# A nanobody on a Sulfolobaceae transposase domain

The surface covered by this nanobody spanned two helical stretches, neighbouring loops and a bit of strand, mixing hydrophobic and charged side chains. It belonged to a transposase IS4-like domain-containing protein from Sulfolobaceae. All structures and binding effects here were inferred by computation, not observed.

Target sequence: MLLLAFVTQVNGMTKDEVVKALVEQVVAMGFKVRLMTLDAGFYTIDVLNFVSQFKYVIAVPVGDVKVYEEFDGEYETNSKRHRRDEQVKFRLLVYSKEKVRRKKRTLVYFARATNLDLPKGRC

Starting nanobody: EVQLVESGGGQVETGGSLRLSCQASGSISSFAYIAWFRQRPGKEREFVATILIKFGSTTYGSSVKGRFTISRDNAKSTVYLQMNSLKPEDTAVYYCYALSYYDDSWGQGTQVTVSS

Structure prediction before any mutation:
Amino acid sequence: MLLLAFVTQVNGMTKDEVVKALVEQVVAMGFKVRLMTLDAGFYTIDVLNFVSQFKYVIAVPVGDVKVYEEFDGEYETNSKRHRRDEQVKFRLLVYSKEKVRRKKRTLVYFARATNLDLPKGRC
Amino acid sequence: EVQLVESGGGQVETGGSLRLSCQASGSISSFAYIAWFRQRPGKEREFVATILIKFGSTTYGSSVKGRFTISRDNAKSTVYLQMNSLKPEDTAVYYCYALSYYDDSWGQGTQVTVSS
Repeated sequence: MLLLAFVTQVNGMTKDEVVKALVEQVVAMGFKVRLMTLDAGFYTIDVLNFVSQFKYVIAVPVGDVKVYEEFDGEYETNSKRHRRDEQVKFRLLVYSKEKVRRKKRTLVYFARATNLDLPKGRC
Repeated sequence: EVQLVESGGGQVETGGSLRLSCQASGSISSFAYIAWFRQRPGKEREFVATILIKFGSTTYGSSVKGRFTISRDNAKSTVYLQMNSLKPEDTAVYYCYALSYYDDSWGQGTQVTVSS
């Protein structure tokens, strides 16, 4: 079944307000919210706090976590920008992929925040 | 597995009120949301109201907005549906539904009958 939902974004809406509105629309249509997958624009403390009661995967800019190796473990958000009581813990998954340009090979890293308990390759 | 038990259904006159309860077998504080659905005779199950547990925000179906109120009591592991200004078209079996990280669950349903 194709499920279509959208929110008309109003200036000043925060990312967590957008996610809440989408969840409310899906539930009001009578559908279950089984898993949320969100792009890196939604990697914020407020979104992480809201989605913690659902299953989720959120793309994470690798520069925000600075983990440049394959990784699967608990991660806590950076305390330099947030008070200790505003920090959030989640499962951080970091993958690498070899990129070839002009016959040069480099590793590119991709990161995800999740609360799924499946093996990394299945997230 | 979480079990949900509805209560508070019955027969009431047009314009009357009822309060439905949905009691969970465990704490509701970890749920993503709890919702009420209803099924009128010969109709598909339809959305009535939901509460997002962590933040307390509520959403209502258009046919009940302004007349019904969803609320919760975490200490009693219970969600309520206060139904005011009842109409004959509110006659239905009302179902409680809960979604958590691990599973979802439906209650058995409770009959509400609104007489003319």

Numbering runs sequentially along each chain, not by an antibody scheme. Every swap was in the binder, and each mutant was built from and compared with the running best, initially the starting nanobody.

## The binding loops across the helical face

The first mutant had tryptophan in place of Leu52 and tyrosine in place of Phe55, both in CDR2. Both old residues touched target Phe50, and Phe55 also met Lys20 and Asn49. The predicted result was far worse than the running best. No reliable pose emerged; crowding was plausible, but neither swap could be singled out.

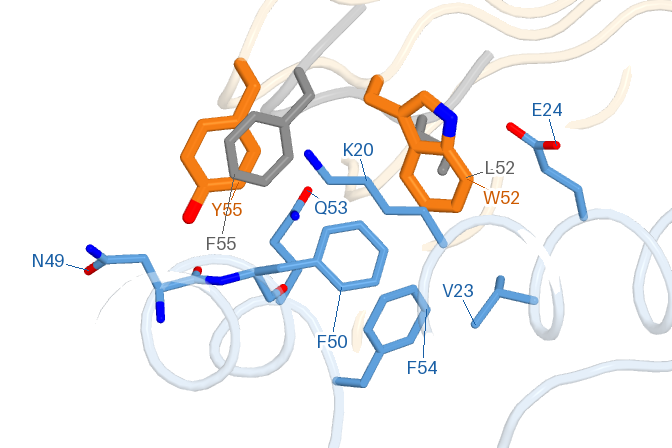
Tryptophan in place of Leu52 and tyrosine in place of Phe55 near target Lys20, Asn49 and Phe50, with old side chains gray, new ones orange and target residues blue. Here and below, any dashes link polar atoms that lie close in one sampled model; the discussion ignores those that don't recur across predictions.

In CDR3 came asparagine in place of Tyr101, which lay against target Lys55 and Asn115 and hydrogen-bonded to the latter's backbone. With this swap, the binder was expected to bind far worse. Its placement became uncertain, perhaps because asparagine was too short to reach the target.

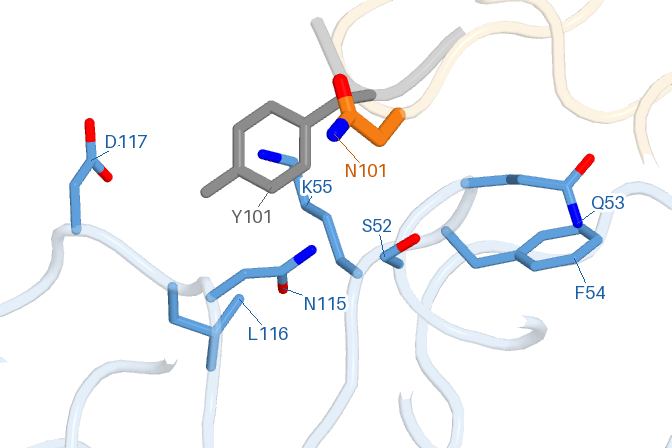
Asparagine in place of Tyr101, near target Lys55 and Asn115.

Next door came methionine in place of Ser100, which only grazed target Gln53. The model suggested that this greatly hindered recognition. The complex lost a dependable pose, which so faint a contact did not explain.

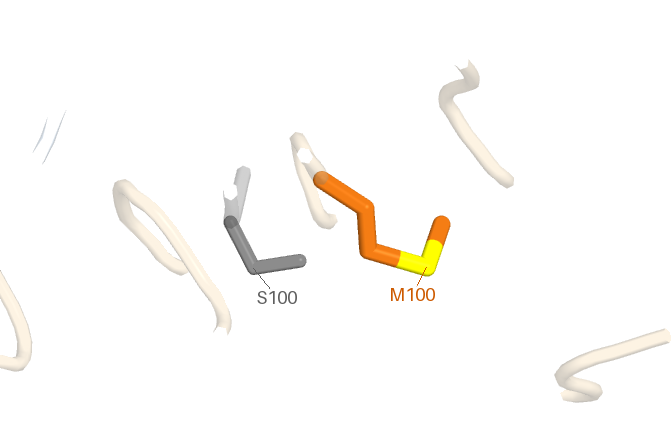
Methionine in place of Ser100, with no target residue close enough to draw.

Tyrosine in place of Ala32 in CDR1 accompanied isoleucine in place of Thr50 in CDR2. The alanine sat against target Gln53 and Phe54, the threonine against Val27. When the pair was modeled, the complex was strongly destabilized, with no trustworthy pose. Both swaps added bulk, and either might have overfilled its space.

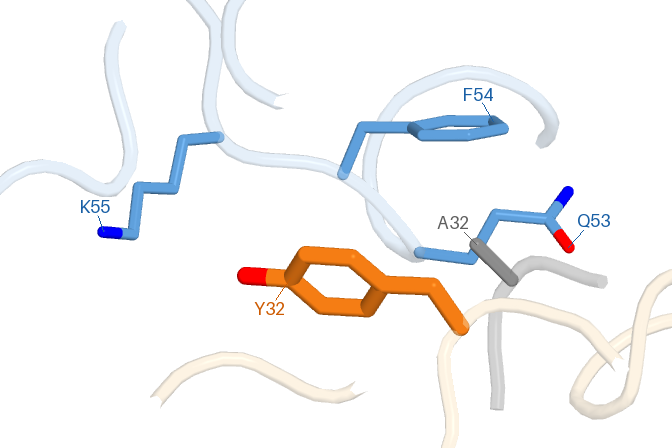
Tyrosine in place of Ala32, near target Gln53, Phe54 and Lys55.

Another mutant combined serine in place of Ala32, again at target Gln53 and Phe54, with glycine in place of Ser57, which hydrogen-bonded to target Glu24. After these swaps, predicted binding was much looser and the pose unclear. Added polarity at position 32 or a more flexible CDR2 could have contributed.

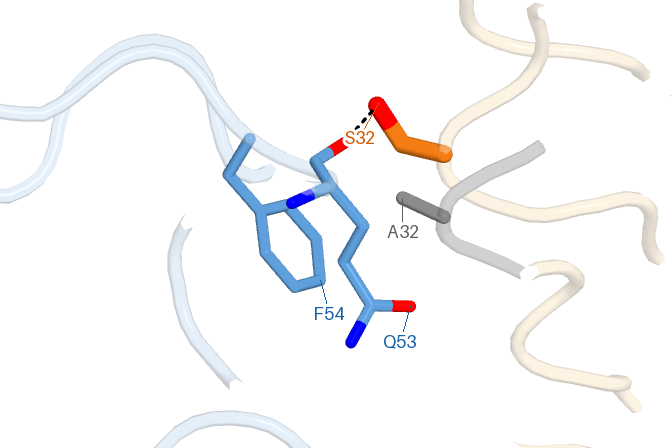
Serine in place of Ala32, beside target Gln53 and Phe54.

## CDR3 and the target loop around Lys32

Tryptophan in place of Leu99 came with glutamate in place of Asp104. The leucine rested on target Val33 and Phe54, while the aspartate formed salt bridges with target Lys32 and Arg34. This binder was a far weaker predicted hit, without a settled pose. The charge was preserved, so size or geometry at either position seemed the likelier problem.

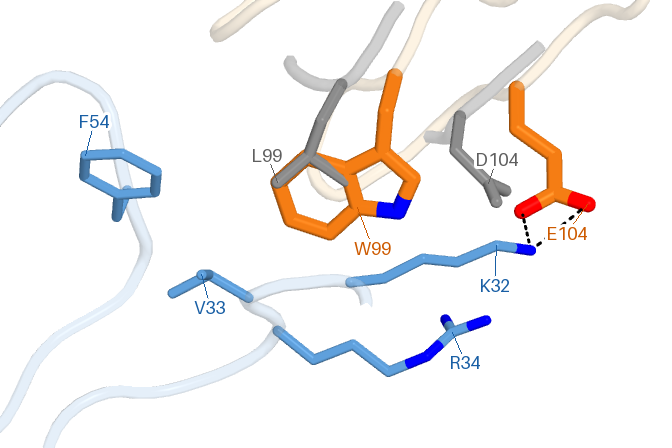
Tryptophan in place of Leu99 and glutamate in place of Asp104, near target Lys32, Val33, Arg34 and Phe54.

Asparagine in place of Ser100 revisited the marginal contact with target Gln53. The computed result was about equivalent to the running best, which stayed unchanged. Asparagine also just brushed Gln53, suggesting that this position accepted small polar residues more readily than methionine.

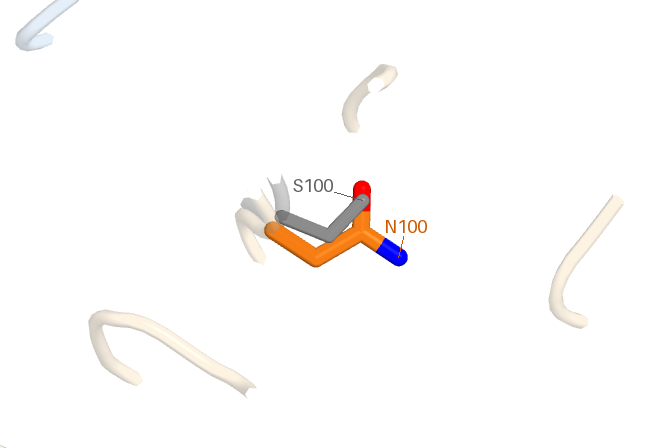
Asparagine in place of Ser100, with no target residue near enough to show.

Histidine in place of Leu99 altered the contact with target Val33 and Phe54. If this swap was made, the prediction was much poorer binding. No convincing pose remained; a rigid, polar ring probably fitted these hydrophobic neighbours less well than leucine.

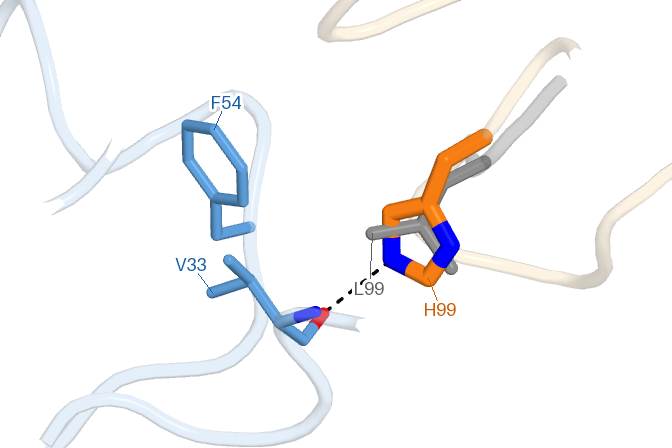
Histidine in place of Leu99, beside target Val33 and Phe54.

Phenylalanine in place of Tyr97 removed a hydroxyl from a ring lying against target Lys32. The model suggested that this enhanced recognition, and the mutant became the running best. The ring still touched Lys32, while binder Leu99 traded target Val33 for Lys32. A plain ring may have better suited lysine's hydrocarbon stem.

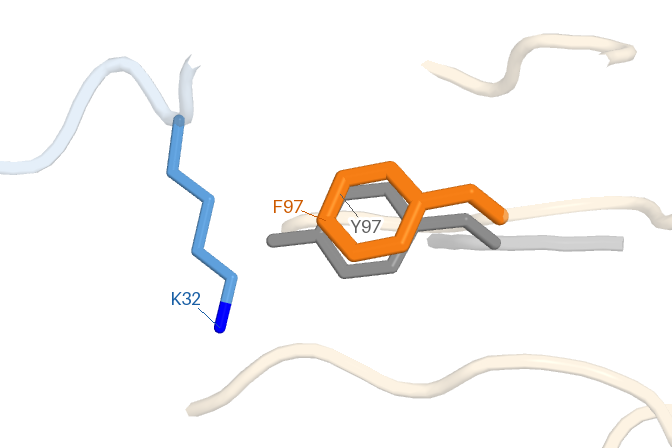
Phenylalanine in place of Tyr97, beside target Lys32.

## Around target Glu24 and Val27

Asparagine in place of Ser57 changed a hydrogen-bond partner of target Glu24. When it was modeled, the complex was greatly destabilized. No pose was reliable enough to explain why, though disturbing that bond might have mattered in this particular background.

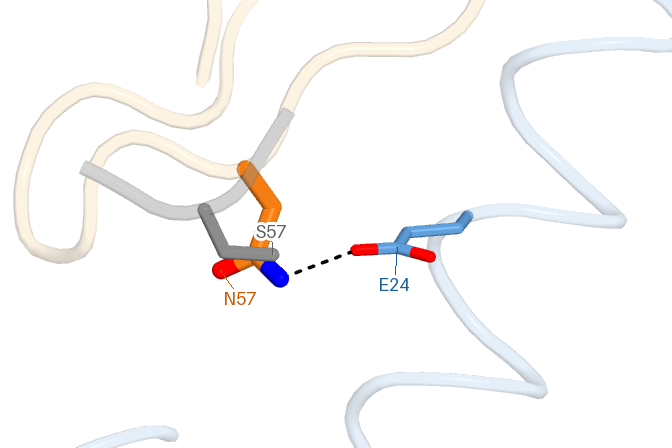
Asparagine in place of Ser57, beside target Glu24.

In CDR1 came arginine in place of Tyr33, whose ring met target Val27, Val33 and Phe54. After this swap, the binder was predicted to hold far more loosely, with no secure placement. A charged group was probably unwelcome among those hydrophobic side chains.

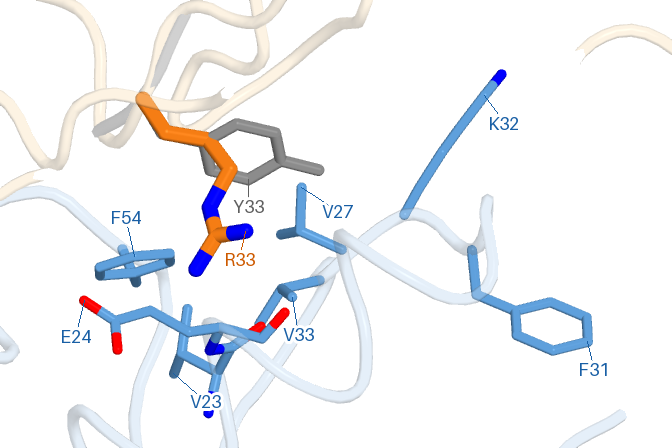
Arginine in place of Tyr33, laid onto the earlier design's pose near target Val27, Val33 and Phe54.

Isoleucine in place of Thr58 was paired with tryptophan in place of Tyr101. The threonine skimmed target Glu24, and the tyrosine engaged target Lys55 and Asn115. This binder was a much weaker computed hit and lacked a credible pose. The broad indole may have fitted badly, but the swaps were not separated.

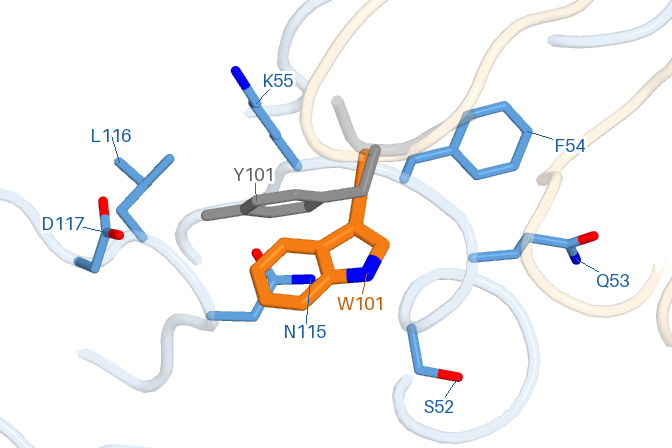
Tryptophan in place of Tyr101, near target Phe54, Lys55 and Asn115.

Tryptophan in place of Leu52 then appeared alone, where leucine now touched target Lys20, Glu24 and Phe50. The predicted result was far worse than the running best, again without a clear pose. The space between the target's helices was probably too tight for tryptophan, which could also account for the first mutant.

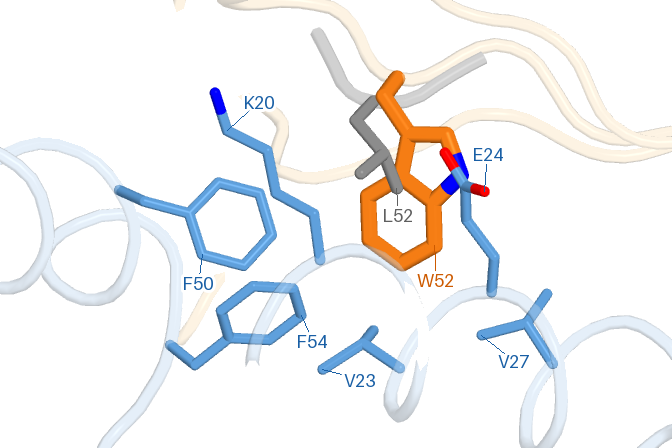
Tryptophan in place of Leu52, near target Lys20, Glu24 and Phe50.

Leucine in place of Phe55 came with valine in place of Thr59. The phenylalanine covered target Lys20, Asn49 and Phe50; the threonine hydrogen-bonded to target Glu24. With both swaps, binding was expected to be far worse, and the pose was unresolved. Losing either the aromatic face or the hydroxyl could have been responsible.

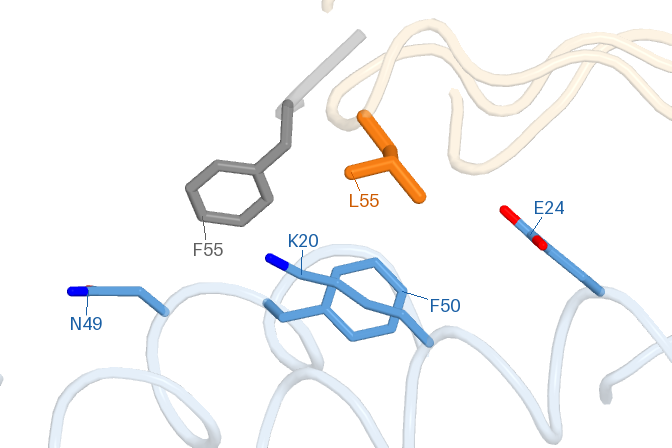
Leucine in place of Phe55, near target Lys20, Asn49 and Phe50.

## CDR3 from target Lys32 to Lys55

Serine in place of Asp104 removed the charge paired with target Lys32 and Arg34. The model suggested that this severely hindered recognition. The binder had no dependable placement, probably because a short, neutral side chain could not replace the salt bridges.

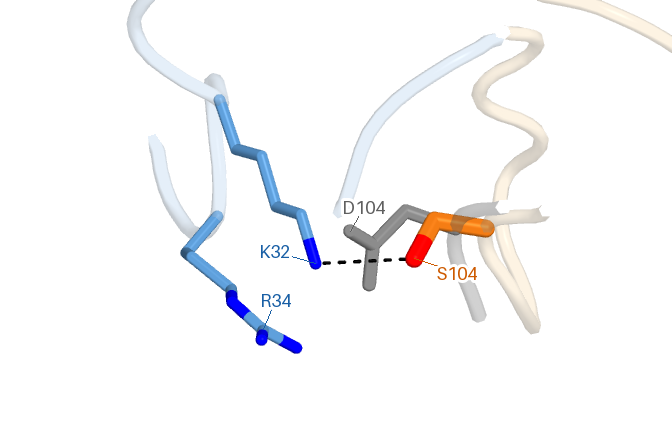
Serine in place of Asp104, beside target Lys32 and Arg34.

Arginine in place of Tyr101 returned to the contact with target Lys55 and Asn115. When it was modeled, the complex was stabilized, and this became the running best, retaining Phe97. Arginine left Asn115, lay along target Phe54 and Lys55, and hydrogen-bonded to the backbone of target Ser52, while its own backbone bonded to that of target Gln53. Binder Leu99 regained target Val33, and binder Lys54 lost its bond to target Asn49. A long, flexible donor apparently suited this edge.

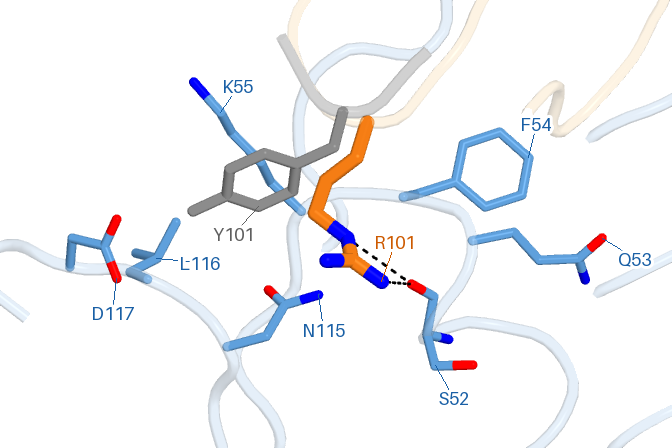
Arginine in place of Tyr101, near target Ser52, Gln53, Phe54 and Lys55.

Next came glutamate in place of Leu99, which now touched target Lys32, Val33, Arg34 and Phe54. After this swap, predicted binding was looser. Glutamate kept Lys32 and Val33, bonding to the latter's backbone, but lost Arg34 and Phe54. Binder Tyr33 also lost target Val33, and framework Phe47 lost target Val27. The new bond apparently could not repay the hydrophobic packing.

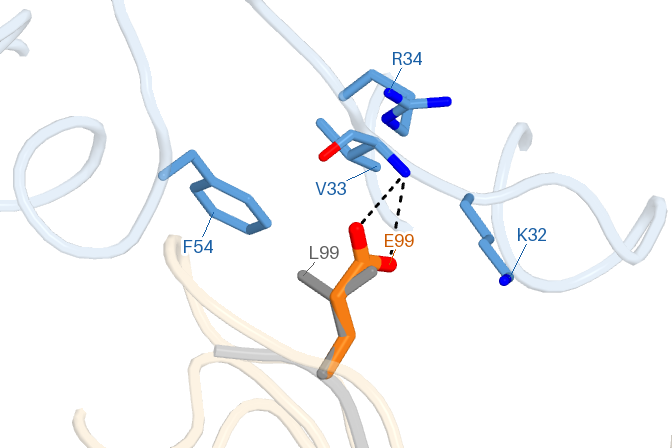
Glutamate in place of Leu99, near target Lys32, Val33, Arg34 and Phe54.

## CDR2 against the target helices

Tyrosine in place of Phe55 added a hydroxyl to the ring then touching target Lys20 and Phe50. This binder was a comparable predicted hit, and the running best stood. The contacts were unchanged, suggesting that the ring did the work.

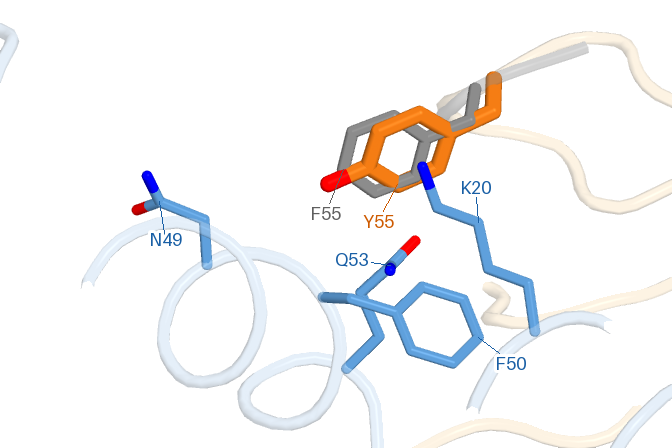
Tyrosine in place of Phe55, near target Lys20 and Phe50.

Valine in place of Thr50, which touched target Val27, accompanied asparagine in place of Ser57, which hydrogen-bonded to target Glu24. The computed result was better, making this the running best. Valine stayed on Val27, asparagine only grazed target Lys20 and Glu24, and binder Phe55 regained target Asn49. Valine may have offered a better hydrophobic match at similar size. Asparagine alone had fared badly, but in an earlier background, so credit could not be assigned.

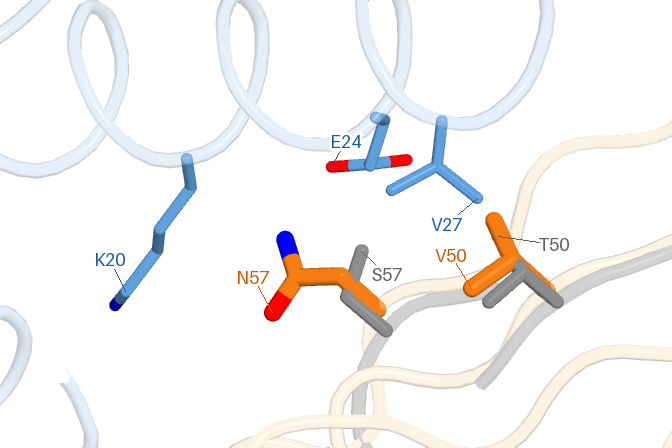
Valine in place of Thr50 and asparagine in place of Ser57, near target Lys20, Glu24 and Val27.

## What the target asked of a binder

The best design carried Val50, Asn57, Phe97 and Arg101. It was predicted to bind far better than the start, with a confidently modeled interface.

Final nanobody: EVQLVESGGGQVETGGSLRLSCQASGSISSFAYIAWFRQRPGKEREFVAVILIKFGNTTYGSSVKGRFTISRDNAKSTVYLQMNSLKPEDTAVYYCFALSRYDDSWGQGTQVTVSS

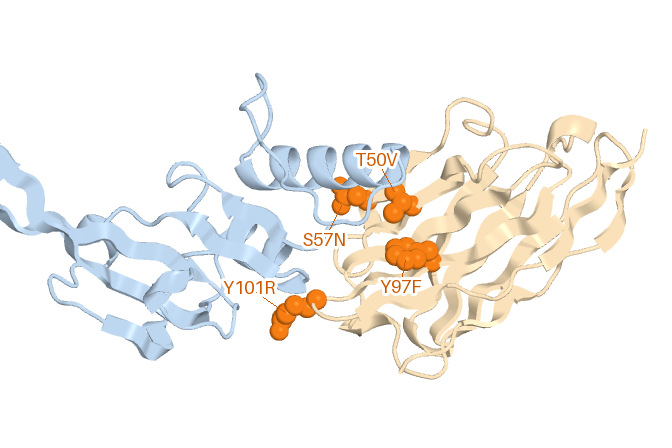
The whole final complex, with the target pale blue, the binder pale orange and side chains differing from the start as orange spheres.

The predictions favored hydrophobic cover for target Val27, Val33, Phe50 and Phe54, supplied by binder Tyr33, Leu52, Leu99 and either phenylalanine or tyrosine at position 55. Around this core, they favored Phe97 against target Lys32, Asp104 pairing with target Lys32 and Arg34, and Arg101 reaching the backbone of target Ser52. Val50 and Asn57 were supported only together, with binder Thr59 still bonding to target Glu24.

They disfavored tryptophan at binder position 52, arginine at 33, polar or charged residues at 99, methionine at 100, asparagine at 101 and loss of the charge at 104. Swaps of Ala32 came only in pairs, so keeping it small and nonpolar remained a tentative preference.